Side-chain swaps in a nanobody against the phosphocarrier protein HPr

The starting design was a 119-residue nanobody, modelled against a helix and the neighbouring N-terminal strand of the phosphocarrier protein HPr from the Terrabacteria group. All structures and binding effects described here were computed, not measured.

Target sequence: MPEARVILKNPSGLHARPAAVFVQAANGFTADIILQRDGKEANGKSILAVMGLGAKCGTELVIRAEGEDADQALVTLVELVQAGLGEAS

Starting design: QVQLQESGGGLVQAGGSLRLSCAASGYTSSIHAMAWYRQAPGKEREFVAAITRLGVEIYADSVKGRFTISRDNAKNTVYLQMNSLKPEDTAVYYCAARSRRSVPKFPYWGQGTQVTVSS

Co-folded model of the target and the binder:
């Protein structure tokens, strides 16, 4: 199961619209997507779970994926986070 | 429009180390991510590691802690440092690159370099 560590750079972190951007992208893959923050886990395809992580700008996330397209999912989701999740900063 | 050239493969004893390189040429300014895959005889090609343009590293579980991917953006070259090699790591190693975040595949591939790990 591939994994990546990435730091949130956008001002809102994983709240509101940035969270929705992440979840929408994650749902484009068949792989299971799991986000981890300080021992908390969230289904990366669930908006409520993702927002429930409470991840802010500067928070380190672990993104894990399992499935046929897991490698593509991780590369895409990491790049999306690094680009700011659609939020200007 | 992007060409990839692997190097650094060879024969090594179990427990040894090897460093692979992949140099990109052509329209390299569009590259967003580079990756290493491997294919053992009789098996499907499998993901090893990837690195994004801004340096985030992604590893398969089977190599995490033993392999390190790195990138020299000025040279458009990606490296795979392989430590603590096992016979199970024997494969042809392929470099891959993609120019967009769109899925599912890396469109650009090298010719591969053979890594053989003897017991």
């Amino acid at each position: 199961m591939p994994e990546a560590r990435v730091i949130l750079k956008n001002p809102s972190g994983l709240h509101a619209r940035p969270a929705a951007v992440f979840v929408q992208a994650a749902n484009g893959f068949t792989a299971d997507i799991i986000l981890q923050r300080d021992g908390k886990e969230a289904n990366g395809k669930s908006i409520l779970a993702v927002m429930g992580l409470g991840a802010k700008c500067g928070t380190e996330l672990v993104i894990r994926a399992e499935g046929e397209d897991a490698d593509q999912a991780l590369v895409t989701l990491v790049e999306l986070v690094q680009a700011g999740l659609g939020e200007a900063s | 429009q992007v060409q990839l050239q692997e190097s650094g493969g060879g024969l090594v004893q179990a427990g040894g180390s090897l460093r692979l390189s992949c140099a990109a040429s052509g329209y390299t300014s569009s590259i967003h991510a580079m990756a290493w895959y491997r294919q053992a005889p009789g098996k499907e090609r499998e993901f090893v590691a990837a690195i994004t343009r801004l340096g985030v590293e992604i590893y398969a579980d089977s190599v995490k802690g033993r392999f390190t991917i790195s990138r020299d953006n000025a040279k458009n070259t990606v490296y795979l440092q392989m430590n603590s090699l096992k016979p199970e790591d024997t494969a042809v190693y392929y470099c891959a690159a993609r120019s967009r975040r769109s899925v599912p595949k890396f469109p650009y591939w090298g010719q591969g370099t053979q890594v053989t790990v003897s017991s």

Residues are numbered sequentially along each chain, not by an antibody scheme. The binder's CDR2 lay along the target helix from Leu74 to Gln82, while CDR3 reached Gln72, Val75, Thr76 and Glu79. In the binder's framework, Tyr37 and Phe47 met target Asp71, and Asp61 and Lys64 met target Met1 and Glu3, respectively.

The first trial was A33S in CDR1, where the alanine only grazed target Val75 and Glu79. The variant ranked better than the start and became the best design so far. Ser33 formed a hydrogen bond to Glu79, although binder Phe47 lost contact with target Pro2, and binder Arg98 and Phe106 with target Gln72. Probably the small hydroxyl gave the carboxylate a partner while demanding little extra room.

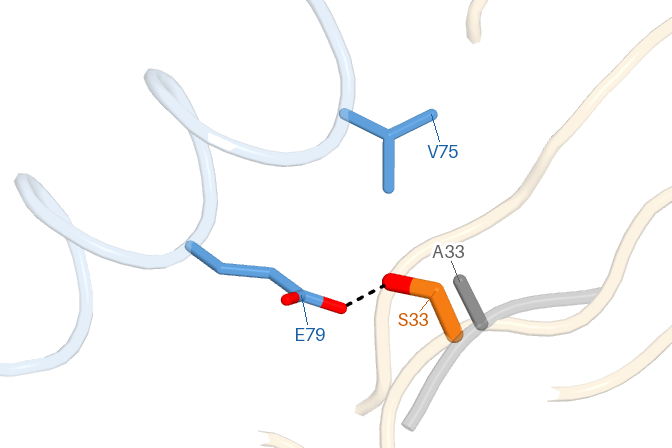
A33S beside target Val75 and Glu79, with the old side chain in gray, the new one in orange and target residues in blue. Dashes in these pictures mark polar contacts in a single prediction; the discussion ignores those that don't recur across predictions.

With Ser33 carried forward, R98E changed the CDR3 arginine that rested on target Val75, hydrogen-bonded to Thr76 and made a salt bridge with Glu79. The swap was predicted to diminish binding greatly and was dropped. Glu98 kept none of these contacts and sat close to Glu79, so attraction had likely turned into repulsion. Binder Lys64 also came near the like charge of target Arg64.

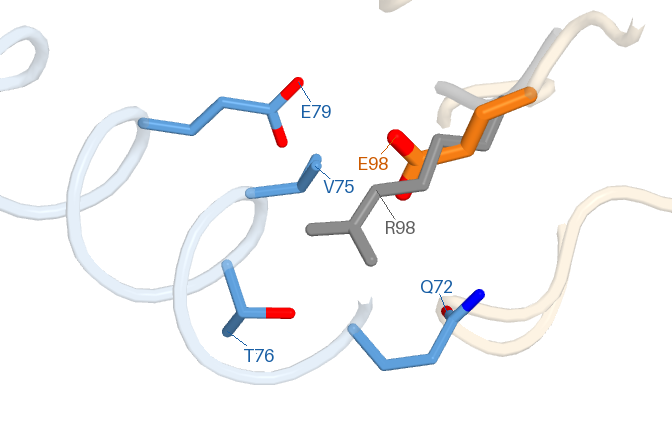
R98E with target Gln72, Val75, Thr76 and Glu79.

V56Q replaced a CDR2 valine that lay against target Val78 and Gln82. This variant ranked worse than the best design so far. Gln56 still touched Val78 and added a hydrogen bond to the backbone of target Arg5, but left Gln82. The new bond may not have repaid the cost of ordering a flexible polar side chain and stripping away its water.

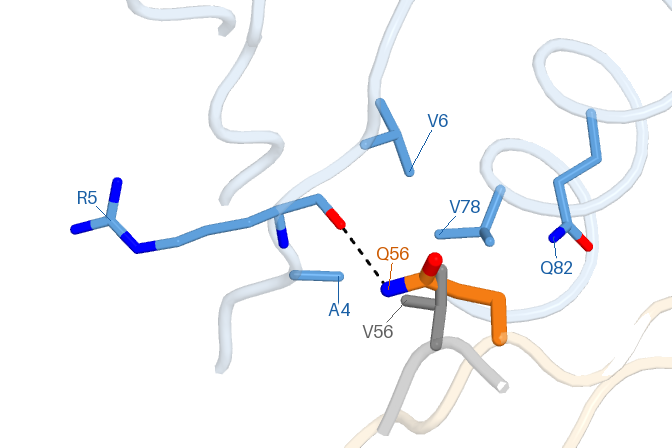
V56Q among target Ala4, Arg5, Val6, Val78 and Gln82.

Also in CDR2, L54S altered a leucine that leaned on target Gln82. The result was a poorer predicted binder. Ser54 hydrogen-bonded to Gln82, but binder Thr52 lost its own bond to that residue, and binder Ile58 parted from target Ala4. In effect, the design seemed to have exchanged one hydrogen bond for another while giving up the leucine's packing.

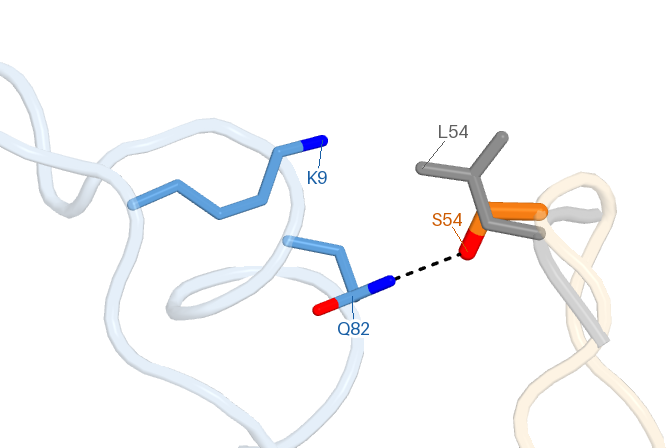
L54S near target Lys9 and Gln82.

The next trial, A50Y, concerned a CDR2 alanine that made only faint contact with target Val75. It ranked worse. Tyr50 packed against Val75 and Glu79 and hydrogen-bonded to the latter. Elsewhere, however, binder Tyr37 and Arg98 lost their hydrogen bonds to target Asp71 and Thr76, and binder Thr52 came off target Val78. The large ring apparently won its contacts at its neighbours' expense.

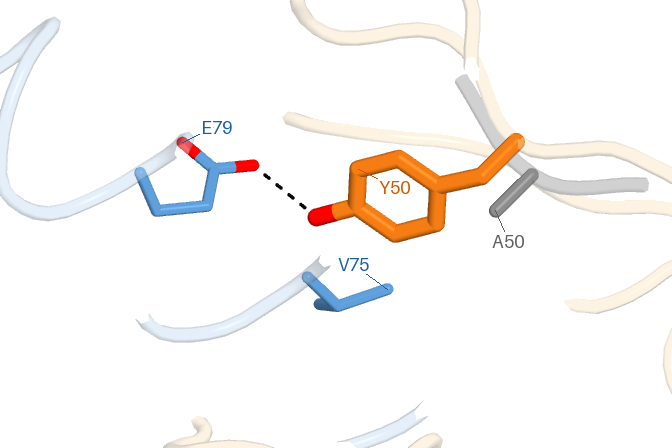
A50Y with target Val75 and Glu79.

L54P returned to the CDR2 leucine resting on target Gln82. This variant was expected to be a weaker binder than the best design so far. Pro54 still touched Gln82, while binder Thr52 shifted its packing from target Val78 to Gln82, and new contacts elsewhere did not compensate. Proline may have constrained the loop, and like serine it offered less nonpolar surface than leucine.

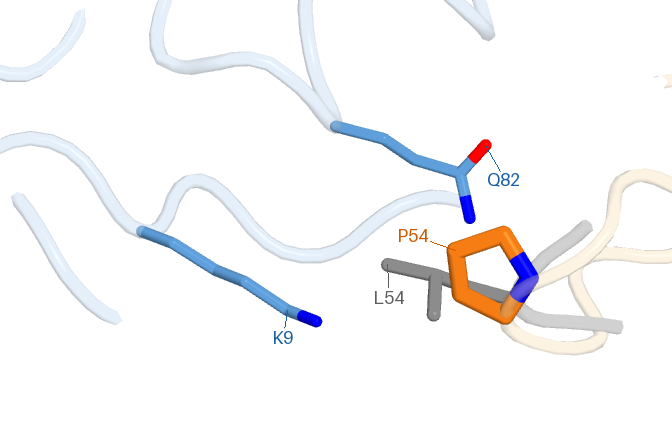
L54P beside target Lys9 and Gln82.

In CDR3, F106L replaced a phenylalanine that, in the best design so far, sat against target Val75. Predicted binding diminished sharply. Leu106 found no lasting contact with the target. Both side chains are hydrophobic, so the reach and broad face of the ring were probably what mattered.

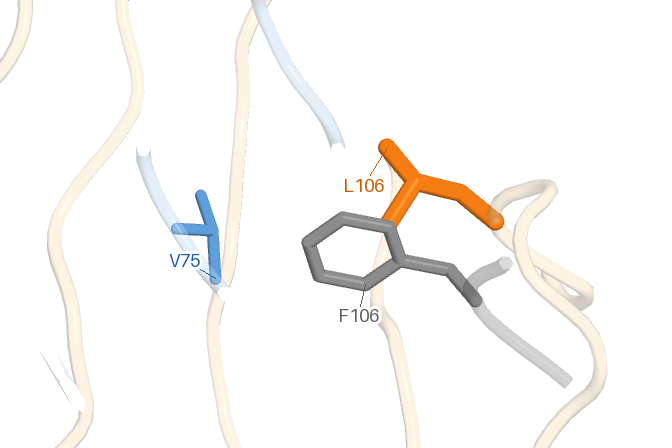
F106L and target Val75.

S33M put methionine in place of the CDR1 serine that hydrogen-bonded to target Glu79. The variant ranked far worse, and Ser33 stayed. The nanobody could not be placed reliably on the target, so no new contacts could be assigned. Methionine lacks the hydroxyl, but so did the original alanine, which suggested that size was the greater problem.

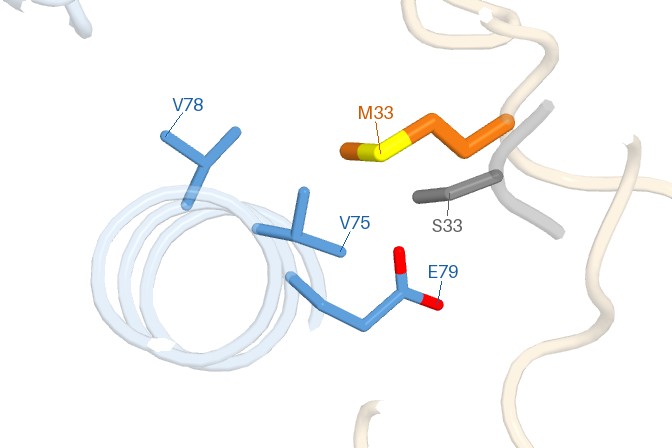
S33M with target Val75, Val78 and Glu79.

Y59L changed a CDR2 tyrosine that by then only brushed target Pro2. It gave a poorer predicted binder. Leu59 made a main-chain hydrogen bond with the backbone of target Glu3, and some packing was gained nearby, but binder Asp61 came close to the negative charge of Glu3. That repulsion may have outweighed the gains, or the tyrosine may have supported the binder's own structure.

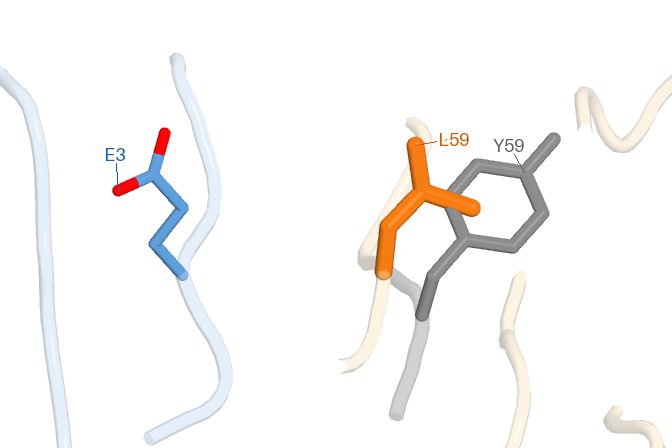
Y59L beside target Glu3.

With S33Y, tyrosine took the place of the CDR1 serine bonded to target Glu79. A much weaker binder was expected from this swap, and no trustworthy binding arrangement emerged. Tyrosine has a hydroxyl too, but carries it at the end of a bulky ring, which probably could not fit where serine had.

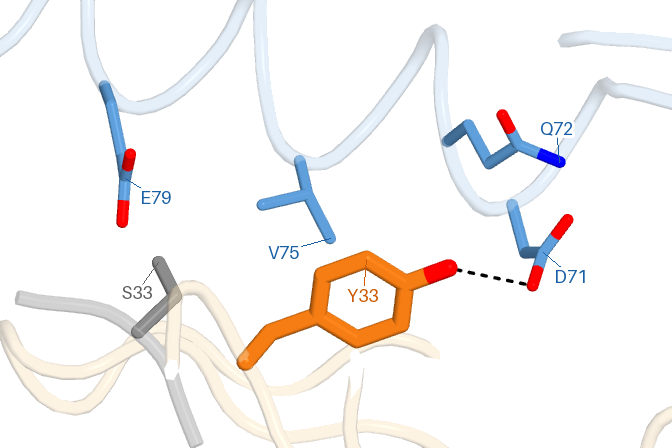
S33Y among target Asp71, Gln72, Val75 and Glu79.

P104W replaced a CDR3 proline that contacted target Phe29 in the best design so far. The ranking was about the same, and the proline was retained. Trp104 merely skimmed target Gly28 and Gln72. That so different a side chain mattered so little suggested a tolerant position at the rim of the interface.

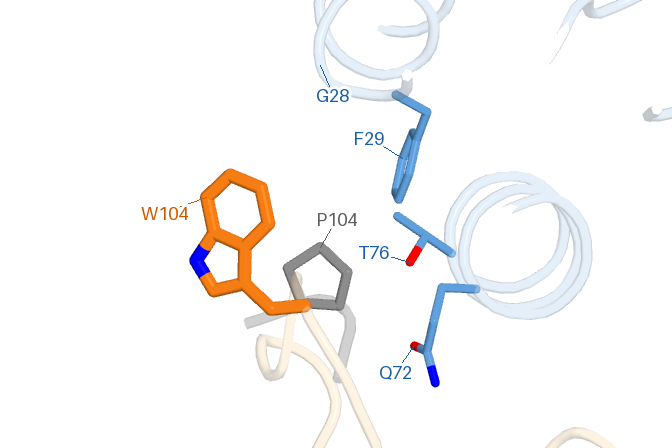
P104W with target Gly28, Phe29, Gln72 and Thr76.

I58Y altered the CDR2 isoleucine nestled against Ala4 on the target's strand and Leu74 and Val75 on its helix. The variant ranked far worse. It had no dependable placement on the target. A plausible reading was that this nonpolar patch suited isoleucine's shape and could not accommodate a longer, rigid ring with a polar tip.

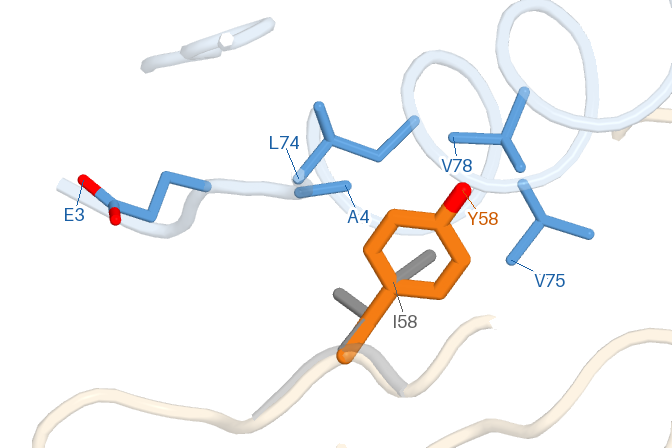
I58Y, laid onto the earlier design's pose, with target Glu3, Ala4, Leu74, Val75 and Val78.

H32K exchanged a CDR1 histidine that was only marginally in touch with target Glu79. The swap was predicted to boost binding, and the variant carrying A33S/H32K became the best design so far. Lys32 was just as loosely associated with Glu79, so the contacts did not explain the gain. A positive charge near that carboxylate might have helped through longer-range attraction.

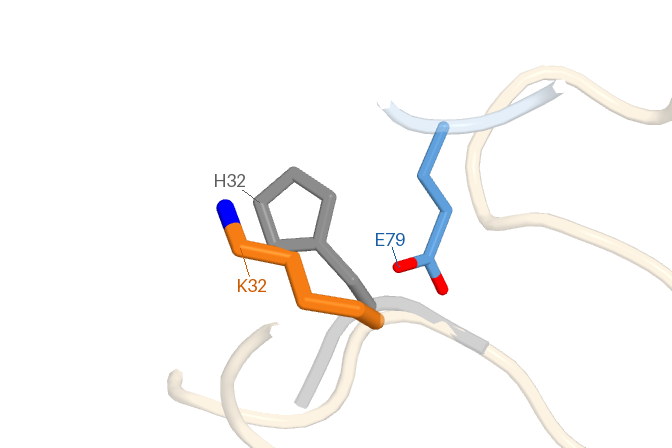
H32K near target Glu79.

On this new background, E57L replaced a CDR2 glutamate that lightly touched target Glu3 and Ala4. It produced a far poorer predicted binder and was set aside. Leu57 only grazed Glu3, and binder Tyr37 gained packing against target Asp71. Neither change accounted for so large a loss, though the glutamate may have helped to maintain the shape of CDR2.

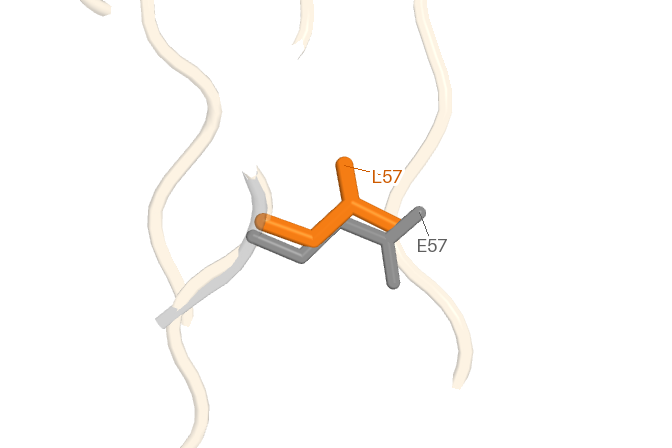
E57L, with no target residue close enough to be drawn.

S33R substituted arginine for the CDR1 serine and its hydrogen bond to target Glu79. This ranked far worse than the best design so far. The complex could not be modelled with confidence. Although arginine's charge complements glutamate, its bulk probably excluded it, as seemed true of methionine and tyrosine.

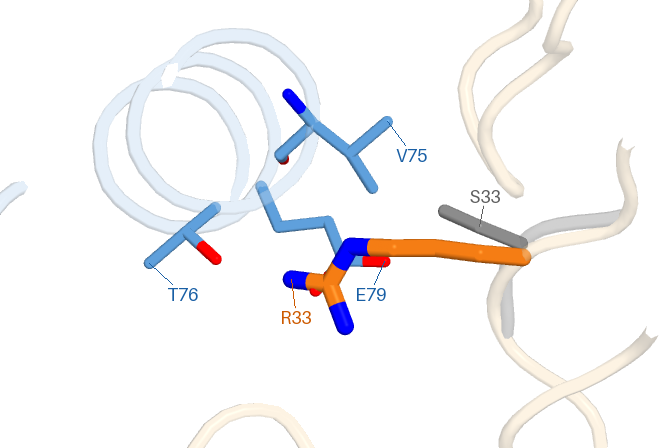
S33R, laid onto the earlier design's pose, with target Val75, Thr76 and Glu79.

In CDR2, T52N changed a threonine that lay on target Val78 and hydrogen-bonded to Gln82. The variant was expected to be a much weaker binder. Asn52 kept the bond to Gln82 but lost Val78, and binder Arg98 lost its bond to target Thr76, despite gains around the target's N-terminus and Asp71. Threonine likely suited this spot because it pairs a hydroxyl with a methyl group, whereas asparagine could fill only the polar role.

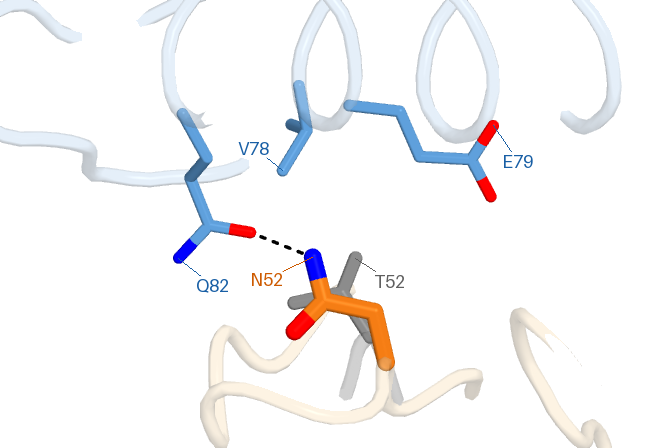
T52N with target Val78, Glu79 and Gln82.

I58V removed one carbon from the CDR2 isoleucine that contacted target Ala4, Leu74 and Val75. The swap was predicted to diminish binding severely. Val58 reached only Leu74. Together with the tyrosine result, this pointed to a closely fitted site, which valine underfilled and tyrosine overfilled.

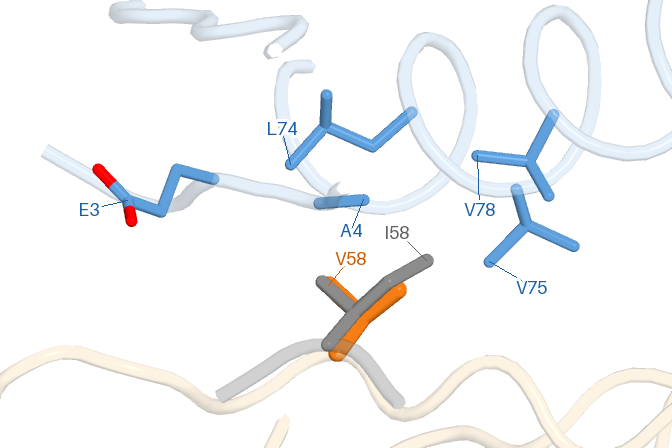
I58V among target Glu3, Ala4, Leu74, Val75 and Val78.

R98K revisited the CDR3 arginine that touched target Val75, hydrogen-bonded to Thr76 and paired with Glu79. The variant ranked about level with the best design so far, and arginine was kept. Lys98 preserved only the salt bridge to Glu79. Set beside the large loss with glutamate, this implied that positive charge was the position's main contribution.

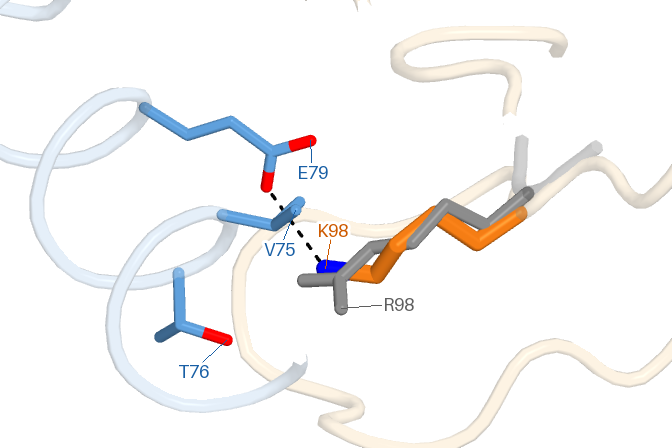
R98K with target Val75, Thr76 and Glu79.

The best design overall was H32K/A33S. It ranked far better than the start, and its interface was predicted with moderate confidence.

Final design: QVQLQESGGGLVQAGGSLRLSCAASGYTSSIKSMAWYRQAPGKEREFVAAITRLGVEIYADSVKGRFTISRDNAKNTVYLQMNSLKPEDTAVYYCAARSRRSVPKFPYWGQGTQVTVSS

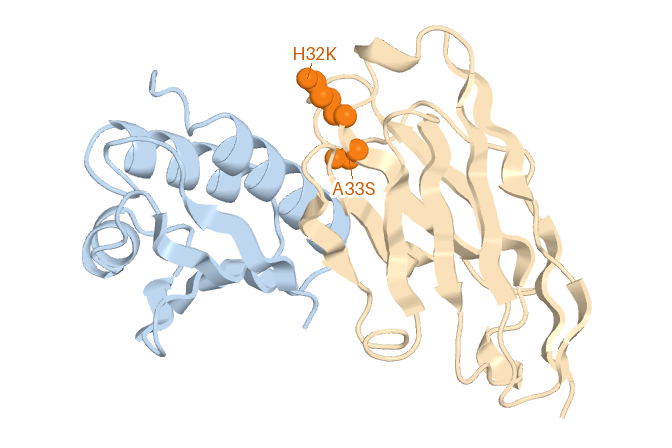
The whole final complex, with the target in pale blue, the binder in pale orange and the side chains that differ from the start as orange spheres.

Around target Glu79, the predictions favored a small hydrogen-bond donor, serine, at binder position 33 and a positive charge, arginine or lysine, at 98. Lysine was also preferred to histidine at 32, for less certain reasons. On the target's nonpolar patch of Ala4, Leu74, Val75 and Val78, they favored closely fitting binder side chains: isoleucine at 58, phenylalanine at 106, valine at 56 and threonine at 52. That threonine also hydrogen-bonded to target Gln82, against which binder Leu54 was preferred to serine or proline.

The changes to avoid in the binder, by these predictions, were bulk at 33, tyrosine at 50, negative charge at 98, and the larger or smaller side chains tried at 58. Binder Glu57 and Tyr59 were worth keeping despite their scant contact, while position 104 accepted tryptophan without benefit. Overall, the predictions favored snug nonpolar packing along the target helix, with partners for Glu79 that left that packing undisturbed.